# Reading the interface of an endonuclease minibinder

The target is an endonuclease: MAFKKRYFKKKENILKGTPYDSMLEKKLHETKLSNARFHCKEDKIYYEVPHTYEPDFVIEKDGITYFIETKGRFRDSTEARKYLFIRDFLPENSELVFIWEKNGTVFPFAKRRKDGTKATHQEWADKQGFRHWVQDQFNEELL

The starting minibinder, our first reference: QELIIAILKIQIAILRAIIKAFRAKNPPKEDDDIGGDGTPAEATYKRLYEMKTRLLAKLKAAQ

The predicted pose of the binder on its target:
């Protein structure tokens, strides 16, 4: 996934001022692929990589399905962002909610705000519009 | 009572479709600032989602 940059100065100088990201691309486009389109945005192909999500708990109540994620903290921003997509793919008449282990757990990977604090998981859930509770405050009747 | 439930289900389905269309045009940002200020698109998404959540609560109460 991550592109690893190292020892790359000489390759960059050779390709400077060209549209190519590698000598292979340049060489081929100048010779055997001279009639090919190169990195045309009109040639983009959209594709999908399917993922699945297994909720921690499910409650069905009064015709509504509640998917419940229990969480101490997110490991990184990718994990948190995942739930934004999961929410968009829920079945009809269902809701994804969070139950937090503790109140006020911060995102250690978040940037500090002007007051020196970091965002909490509760603040994130409020910002995103999820319903959520700390475990001590939760009971099924709140759903 | 059953008419109310049917209307609510239709409203929820329509709002779900509106939210999905909005998200397709305004995907979540890929920035690293998970706790940063929201954008107008994020605020709009939240408002639409909260409308759907309120309709779900009304549907539950009508059961």
């Amino acid at each position: 996934m991550a592109f690893k940059k190292r020892y790359f100065k000489k390759k960059e100088n050779i390709l400077k001022g060209t549209p190519y990201d590698s000598m292979l691309e340049k060489k081929l486009h100048e010779t055997k692929l001279s009639n090919a389109r190169f990195h045309c945005k009109e040639d983009k192909i959209y594709y999908e990589v399917p993922h699945t999500y297994e909720p921690d708990f499910v409650i069905e109540k009064d015709g509504i399905t509640y998917f419940i994620e229990t969480k101490g903290r997110f490991r990184d921003s990718t994990e948190a962002r995942k739930y934004l997509f999961i929410r968009d793919f829920l079945p009809e008449n269902s809701e994804l909610v969070f139950i937090w282990e503790k109140n006020g757990t911060v995102f250690p990977f978040a940037k500090r705000r002007k007051d020196g604090t970091k965002a909490t998981h509760q603040e994130w859930a409020d910002k995103q519009g999820f319903r959520h509770w700390v475990q001590d405050q939760f009971n099924e009747e709140l759903l | 009572q059953e008419l109310i439930i049917a209307i609510l289900k239709i409203q929820i389905a329509i709002l779900r479709a509106i939210i999905k269309a909005f998200r397709a045009k305004n995907p979540p940002k890929e920035d690293d600032d998970i706790g940063g200020d929201g954008t107008p698109a994020e605020a709009t998404y939240k408002r639409l989602y909260e409308m759907k959540t309120r309709l779900l609560a009304k549907l539950k109460a009508a059961q």

All structures and changes in binding here come from computation, not from measurement.

## The binder's loop and first helix

Gly38, in the binder's loop, only grazes target Lys127. What does Gly38Pro do?

Prediction: Computed binding goes down sharply, and the mutant cannot be placed reliably on the target. Proline restricts the backbone, perhaps in a way this particular sequence cannot accommodate.

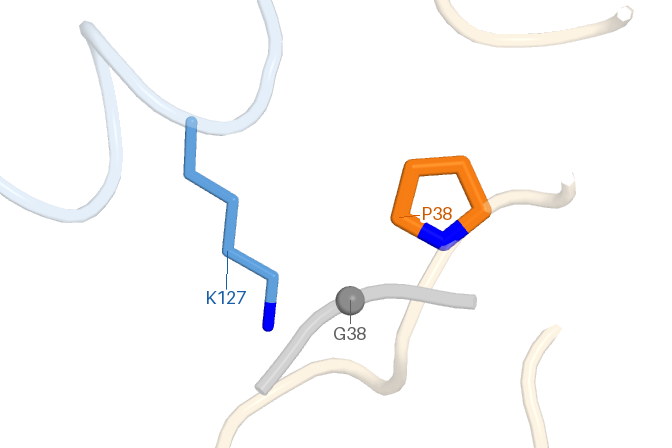
Gly38Pro overlaid on the reference pose by target Lys127, with old side chains gray, new ones orange and target residues blue. These views use one predicted model apiece and draw its polar contacts as dashes; the discussion ignores those that don't recur across predictions.

Binder Arg23, on the first helix, forms a salt bridge with target Asp88 but lies near the target's positive Arg87. What if Arg23Glu reverses its charge?

Prediction: The edit is expected to hurt badly, and no dependable pose emerges. Repulsion from target Asp88 probably outweighs any attraction to the neighbouring arginine.

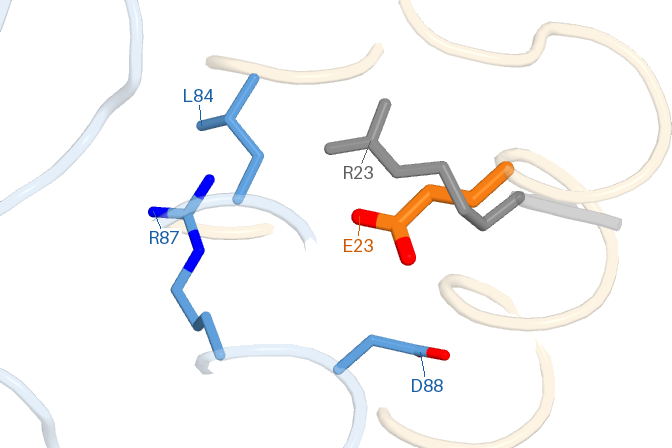
Arg23Glu with target Leu84, Arg87 and Asp88.

How about Arg23Leu, which removes both that salt bridge and the like-charge pairing?

Prediction: Predicted binding is reduced, though less severely, and the pose is uncertain. Leucine should not repel target Asp88, but offers it no polar partner.

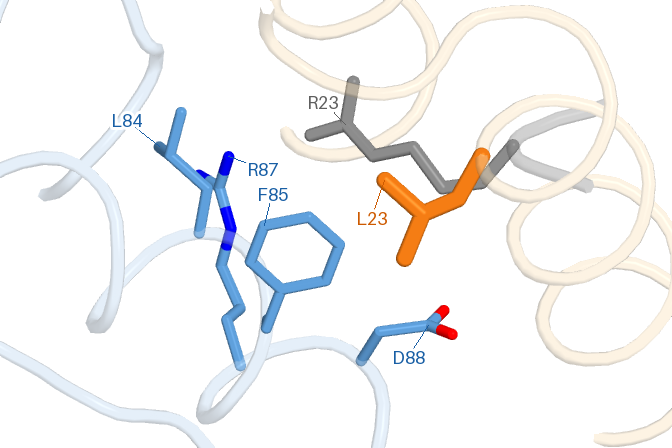
Arg23Leu with target Leu84, Phe85, Arg87 and Asp88.

## The helices and the tail

On the binder's second helix, Leu56 rests against target Asn93. How does Leu56Tyr fare?

Prediction: It is predicted to be very damaging. The ring may be too bulky here, although there is no trustworthy pose to confirm that.

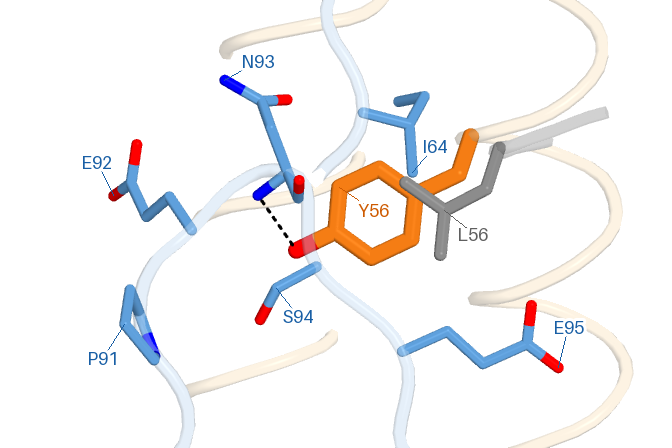
Leu56Tyr with target Ile64 and Pro91 through Glu95.

Ala17, on the binder's first helix, has no lasting contact with the target. Does Ala17Lys matter?

Prediction: Predicted binding is essentially unchanged, so the reference stays. The lysine finds no steady partner either, which likely explains the indifference, though binder Arg23 now leans on target Asp88.

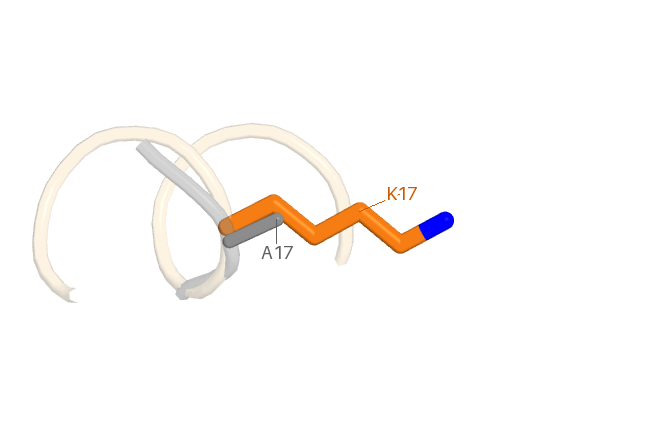
Ala17Lys, with no target residue near enough to draw.

Gln63 ends the binder and lies against target Asp62. What follows when Gln63Asn shortens it by one carbon?

Prediction: Computed binding goes down steeply, leaving no credible pose. Reach may matter, but the one known contact hardly explains so large an effect.

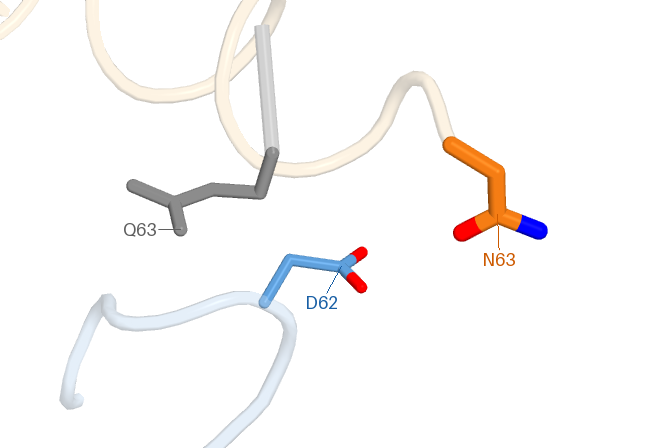
Gln63Asn overlaid on the reference pose by target Asp62.

## The target surface from Arg81 to Asn93

In the binder's loop, Pro28 touches target Leu84 and Phe85, and its backbone hydrogen-bonds to target Arg81. The backbone of binder Gly36 bonds to target Lys127. What do Pro28Asp and Gly36Asp do together?

Prediction: The pair is expected to hurt, and the mutant's placement is unclear. A charge beside hydrophobic side chains may be costly, but neither edit can be blamed alone.

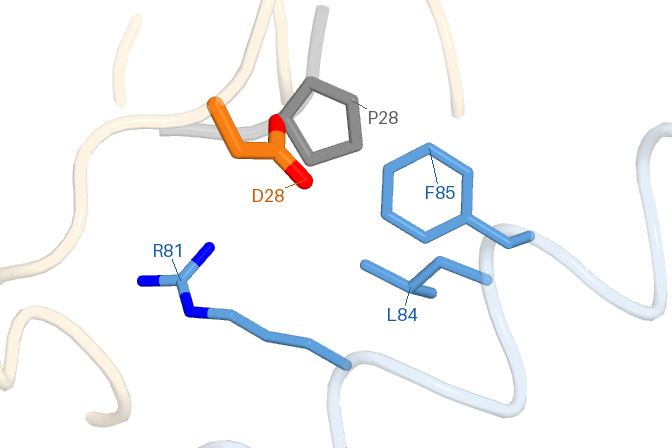
Pro28Asp with target Arg81, Leu84 and Phe85.

Suppose Pro28Ile replaces that same proline while Arg23Asn replaces the salt-bridge partner of target Asp88. What then?

Prediction: The pair is predicted to be tolerated, without displacing the reference. Binder Asn23 hydrogen-bonds to target Asp88, while binder Ile28 makes no steady contact. Keeping a polar partner for the aspartate may be what counts, though other contacts shift too.

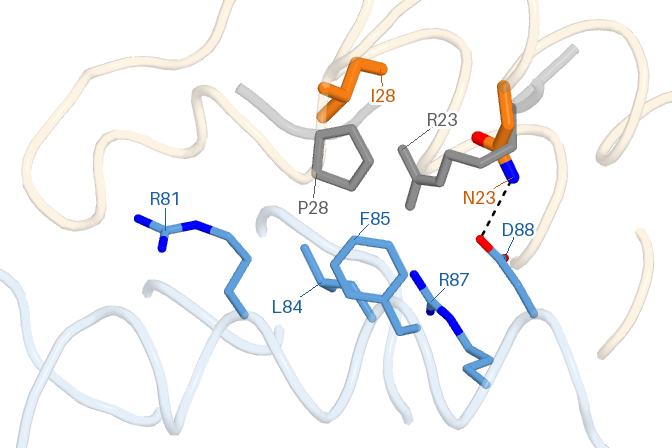
Pro28Ile and Arg23Asn with target Arg81, Leu84, Phe85, Arg87 and Asp88.

Tyr49, on the binder's second helix, lies against target Arg87 and Gly129. What would you expect from Tyr49Lys?

Prediction: Predicted binding is greatly reduced, with no reliable pose. Lysine gives up the flat ring and presumably brings a positive charge close to the arginine.

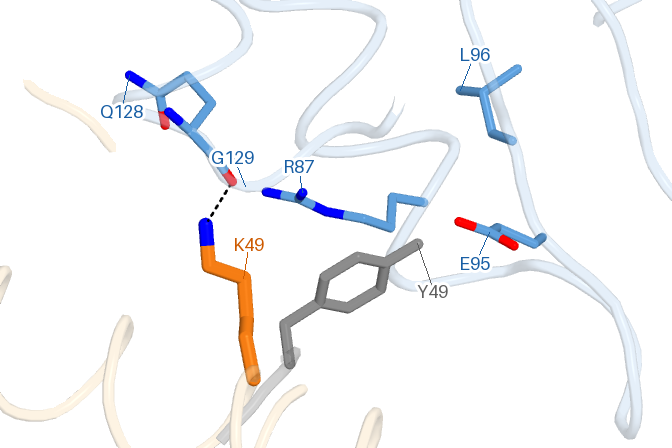
Tyr49Lys with target Arg87, Glu95, Leu96, Gln128 and Gly129.

Ile12, on the binder's first helix, brushes target Asn93, and Glu30, in its loop, brushes target Arg81. Where do Ile12His and Glu30Asp lead?

Prediction: Computed binding stays about level, and neither edit is kept. The histidine meets target Glu92 and the aspartate's backbone bonds to target Arg81, but binder Pro28 loses its own bond to that arginine. Gains and losses across the interface may cancel.

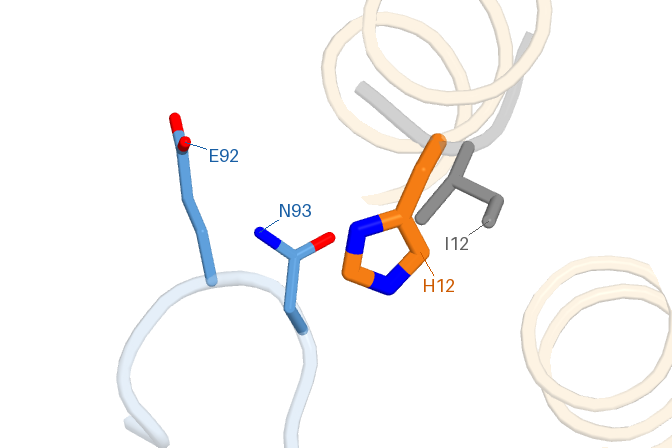
Ile12His with target Glu92 and Asn93.

## Around target Lys127 and Arg87

Binder Gly36 holds target Lys127 through a backbone hydrogen bond. What happens when Gly36Tyr adds a large side chain?

Prediction: Computed binding goes up, and this mutant becomes the reference. The backbone bond survives, the ring lies against target Arg113, and binder Lys20 and Arg23 settle onto target Phe89 and Phe85, respectively. Aromatic rings pair well with arginine, which may contribute.

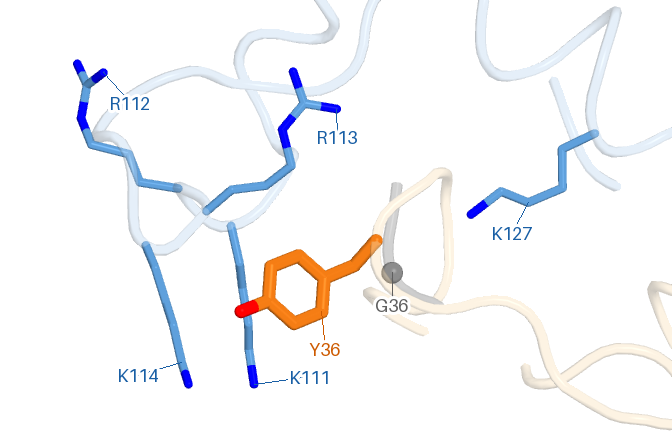
Gly36Tyr with target Lys111, Arg112, Arg113, Lys114 and Lys127.

With Tyr36 in the binder, its Gly38 still only skims target Lys127. How does Gly38Pro fare in this setting?

Prediction: It is predicted to be highly damaging, and no convincing pose appears. This loop, too, may adapt poorly to a constrained backbone.

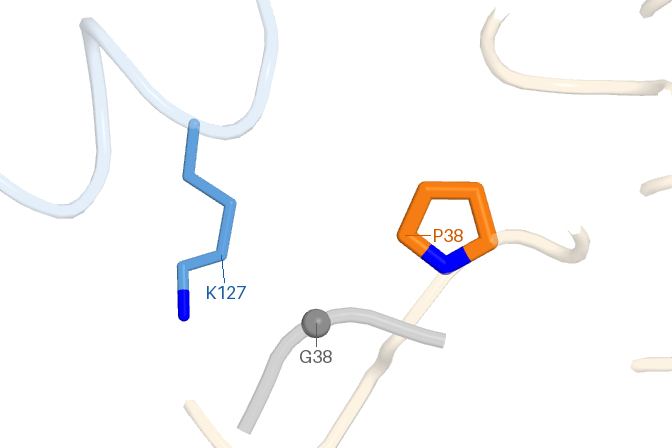
Gly38Pro laid onto the reference pose beside target Lys127.

Binder Tyr49 now rests on target Arg87 and hydrogen-bonds to both the side chain and backbone of target Asp88. What about Tyr49Ser, which has a hydroxyl but no ring?

Prediction: Computed binding goes far down, and the pose is unresolved. Serine is probably too short for those contacts. Together with the lysine mutant, this suggests that the ring matters.

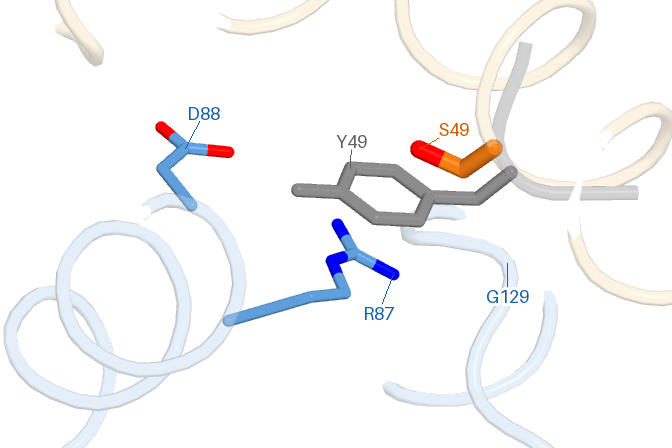
Tyr49Ser with target Arg87, Asp88 and Gly129.

Tyr45, on the binder's second helix, bonds to target Arg87 and Asp88 in the starting design but has no steady contact in the reference. What does Tyr45Thr bring?

Prediction: Predicted binding is improved, giving a new reference with Tyr36 and Thr45. Threonine only grazes target Arg87, while binder Arg16 regains packing against target Glu92 and binder Thr53 hydrogen-bonds to target Glu95. Removing an idle ring may let the helices seat better.

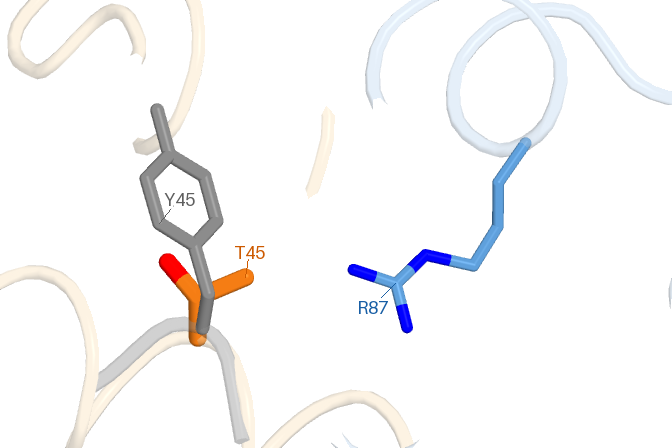
Tyr45Thr with target Arg87.

## The loop and the tail

In a binder carrying Tyr36 and Thr45, Gly38 remains in faint contact with target Lys127. What is the effect of Gly38Pro here?

Prediction: The edit is expected to hurt severely, with no secure placement on the target. Thr45 apparently does not suffice to make proline acceptable in this loop.

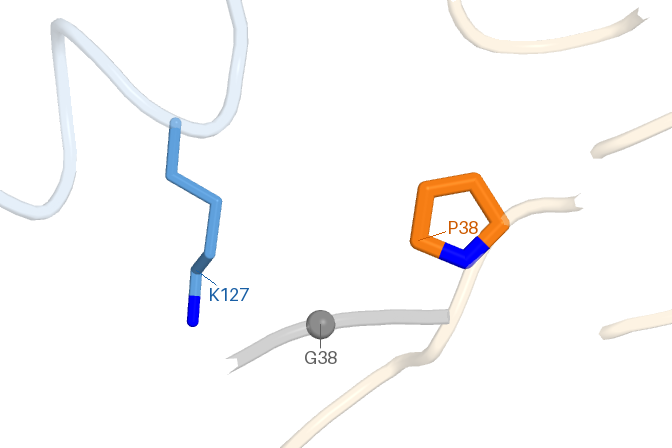
Gly38Pro superimposed on the reference pose near target Lys127.

Next door, binder Asp37 has no stable target contact. How does Asp37Pro compare with the reference?

Prediction: It is predicted to be tolerated, but is not carried forward. The proline lightly touches target Lys127. The cost of stiffening this loop seems to depend on the position.

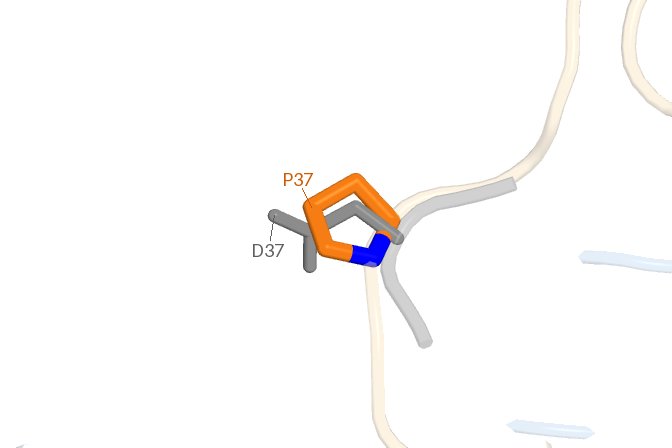
Asp37Pro, with no target residue within drawing distance.

Binder Gln63 still sits against target Asp62. What does Gln63Asn do to the present reference?

Prediction: Predicted binding is again much reduced, and the pose is doubtful. The same result in two backgrounds supports the idea that glutamine's length matters.

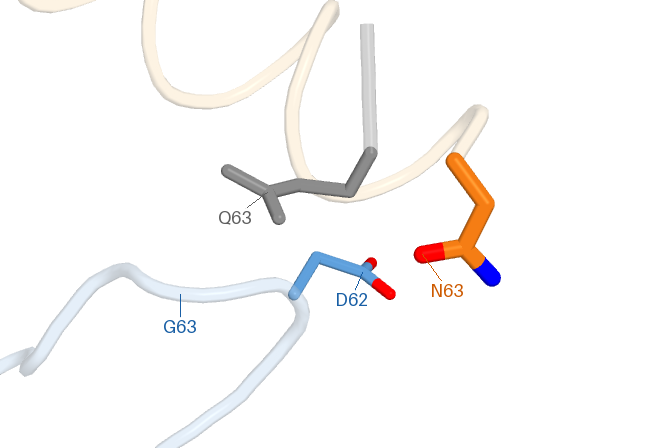
Gln63Asn overlaid on the reference pose with target Asp62 and Gly63.

And if Gly38Ser puts a small polar side chain where the binder's glycine skims target Lys127?

Prediction: Computed binding hardly moves, and the reference stands. Serine touches that lysine just as lightly, while binder Glu42 gains a salt bridge to it and some packing is lost elsewhere. Glycine itself appears dispensable.

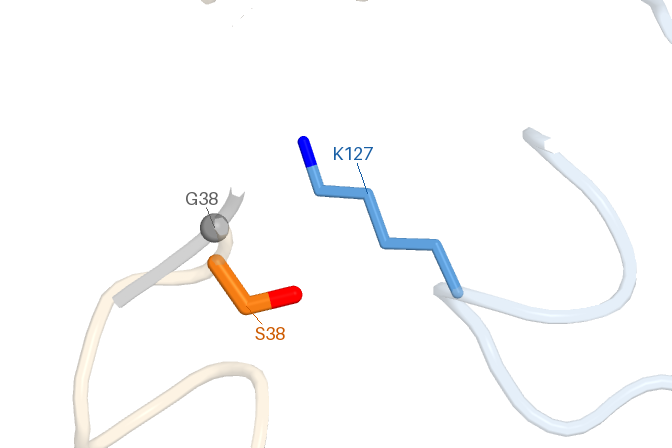
Gly38Ser with target Lys127.

Binder Tyr36 now keeps only its backbone bond to target Lys127, which binder Gly38 brushes. What comes of combining Tyr36Gly with Gly38Pro?

Prediction: The combination is predicted to be advantageous and becomes the reference. The restored glycine keeps the backbone bond, and the proline packs against target Lys127. That lysine also gains a backbone bond from binder Asp33 and a salt bridge from binder Glu42. Glycine may give the loop room to accept proline, yet the very first mutant has the same loop and differs only in carrying Tyr45. Proline's effect therefore seems to depend on both binder positions 36 and 45, and neither edit here earns sole credit.

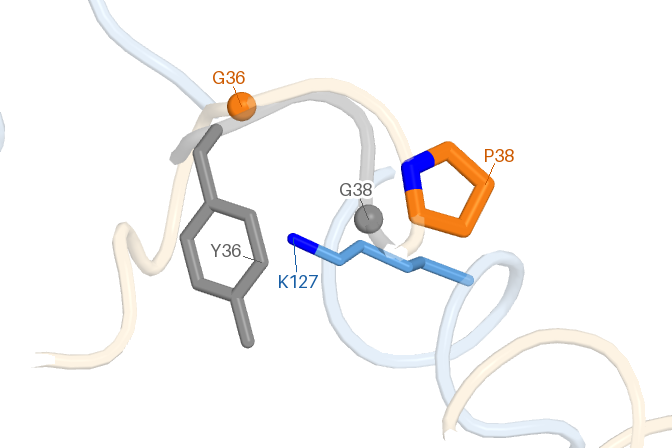
Tyr36Gly and Gly38Pro with target Lys127.

## The whole interface

The best design overall is this last mutant: QELIIAILKIQIAILRAIIKAFRAKNPPKEDDDIGGDPTPAEATTKRLYEMKTRLLAKLKAAQ

It differs from the start by Gly38Pro and Tyr45Thr, and its predicted binding is greatly improved.

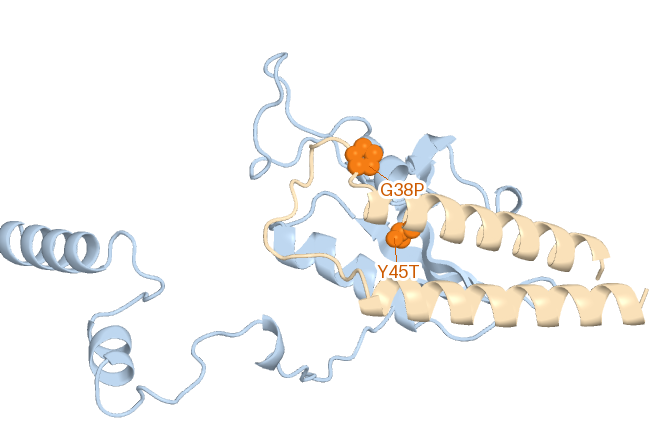
The final complex, with the target pale blue, the binder pale orange and the side chains changed by Gly38Pro and Tyr45Thr as orange spheres.

So what does this target want? Around target Arg87 and Asp88, the predictions favor tyrosine at binder position 49, a hydrogen-bond donor such as arginine at 23, and threonine over tyrosine at 45. Around target Lys127, they favor a loop offering backbone hydrogen bonds, supported by the binder's acidic Glu42, with Gly36 and Pro38 accompanying Thr45. Toward the binder's tail, they prefer leucine at 56 and glutamine at 63.

Binder Arg16 pairs with target Glu92, and binder Ile34 nestles among target Phe107, Phe109 and Trp124, in both the starting and final models. This suggests a positive and a hydrophobic side chain, respectively, although no mutant tests either.

On the binder, the predictions argue against glutamate or leucine at 23, lysine or serine at 49, tyrosine at 56, asparagine at 63, and paired aspartates at 28 and 36. They also disfavor Pro38 in every background tried except the one with both Gly36 and Thr45.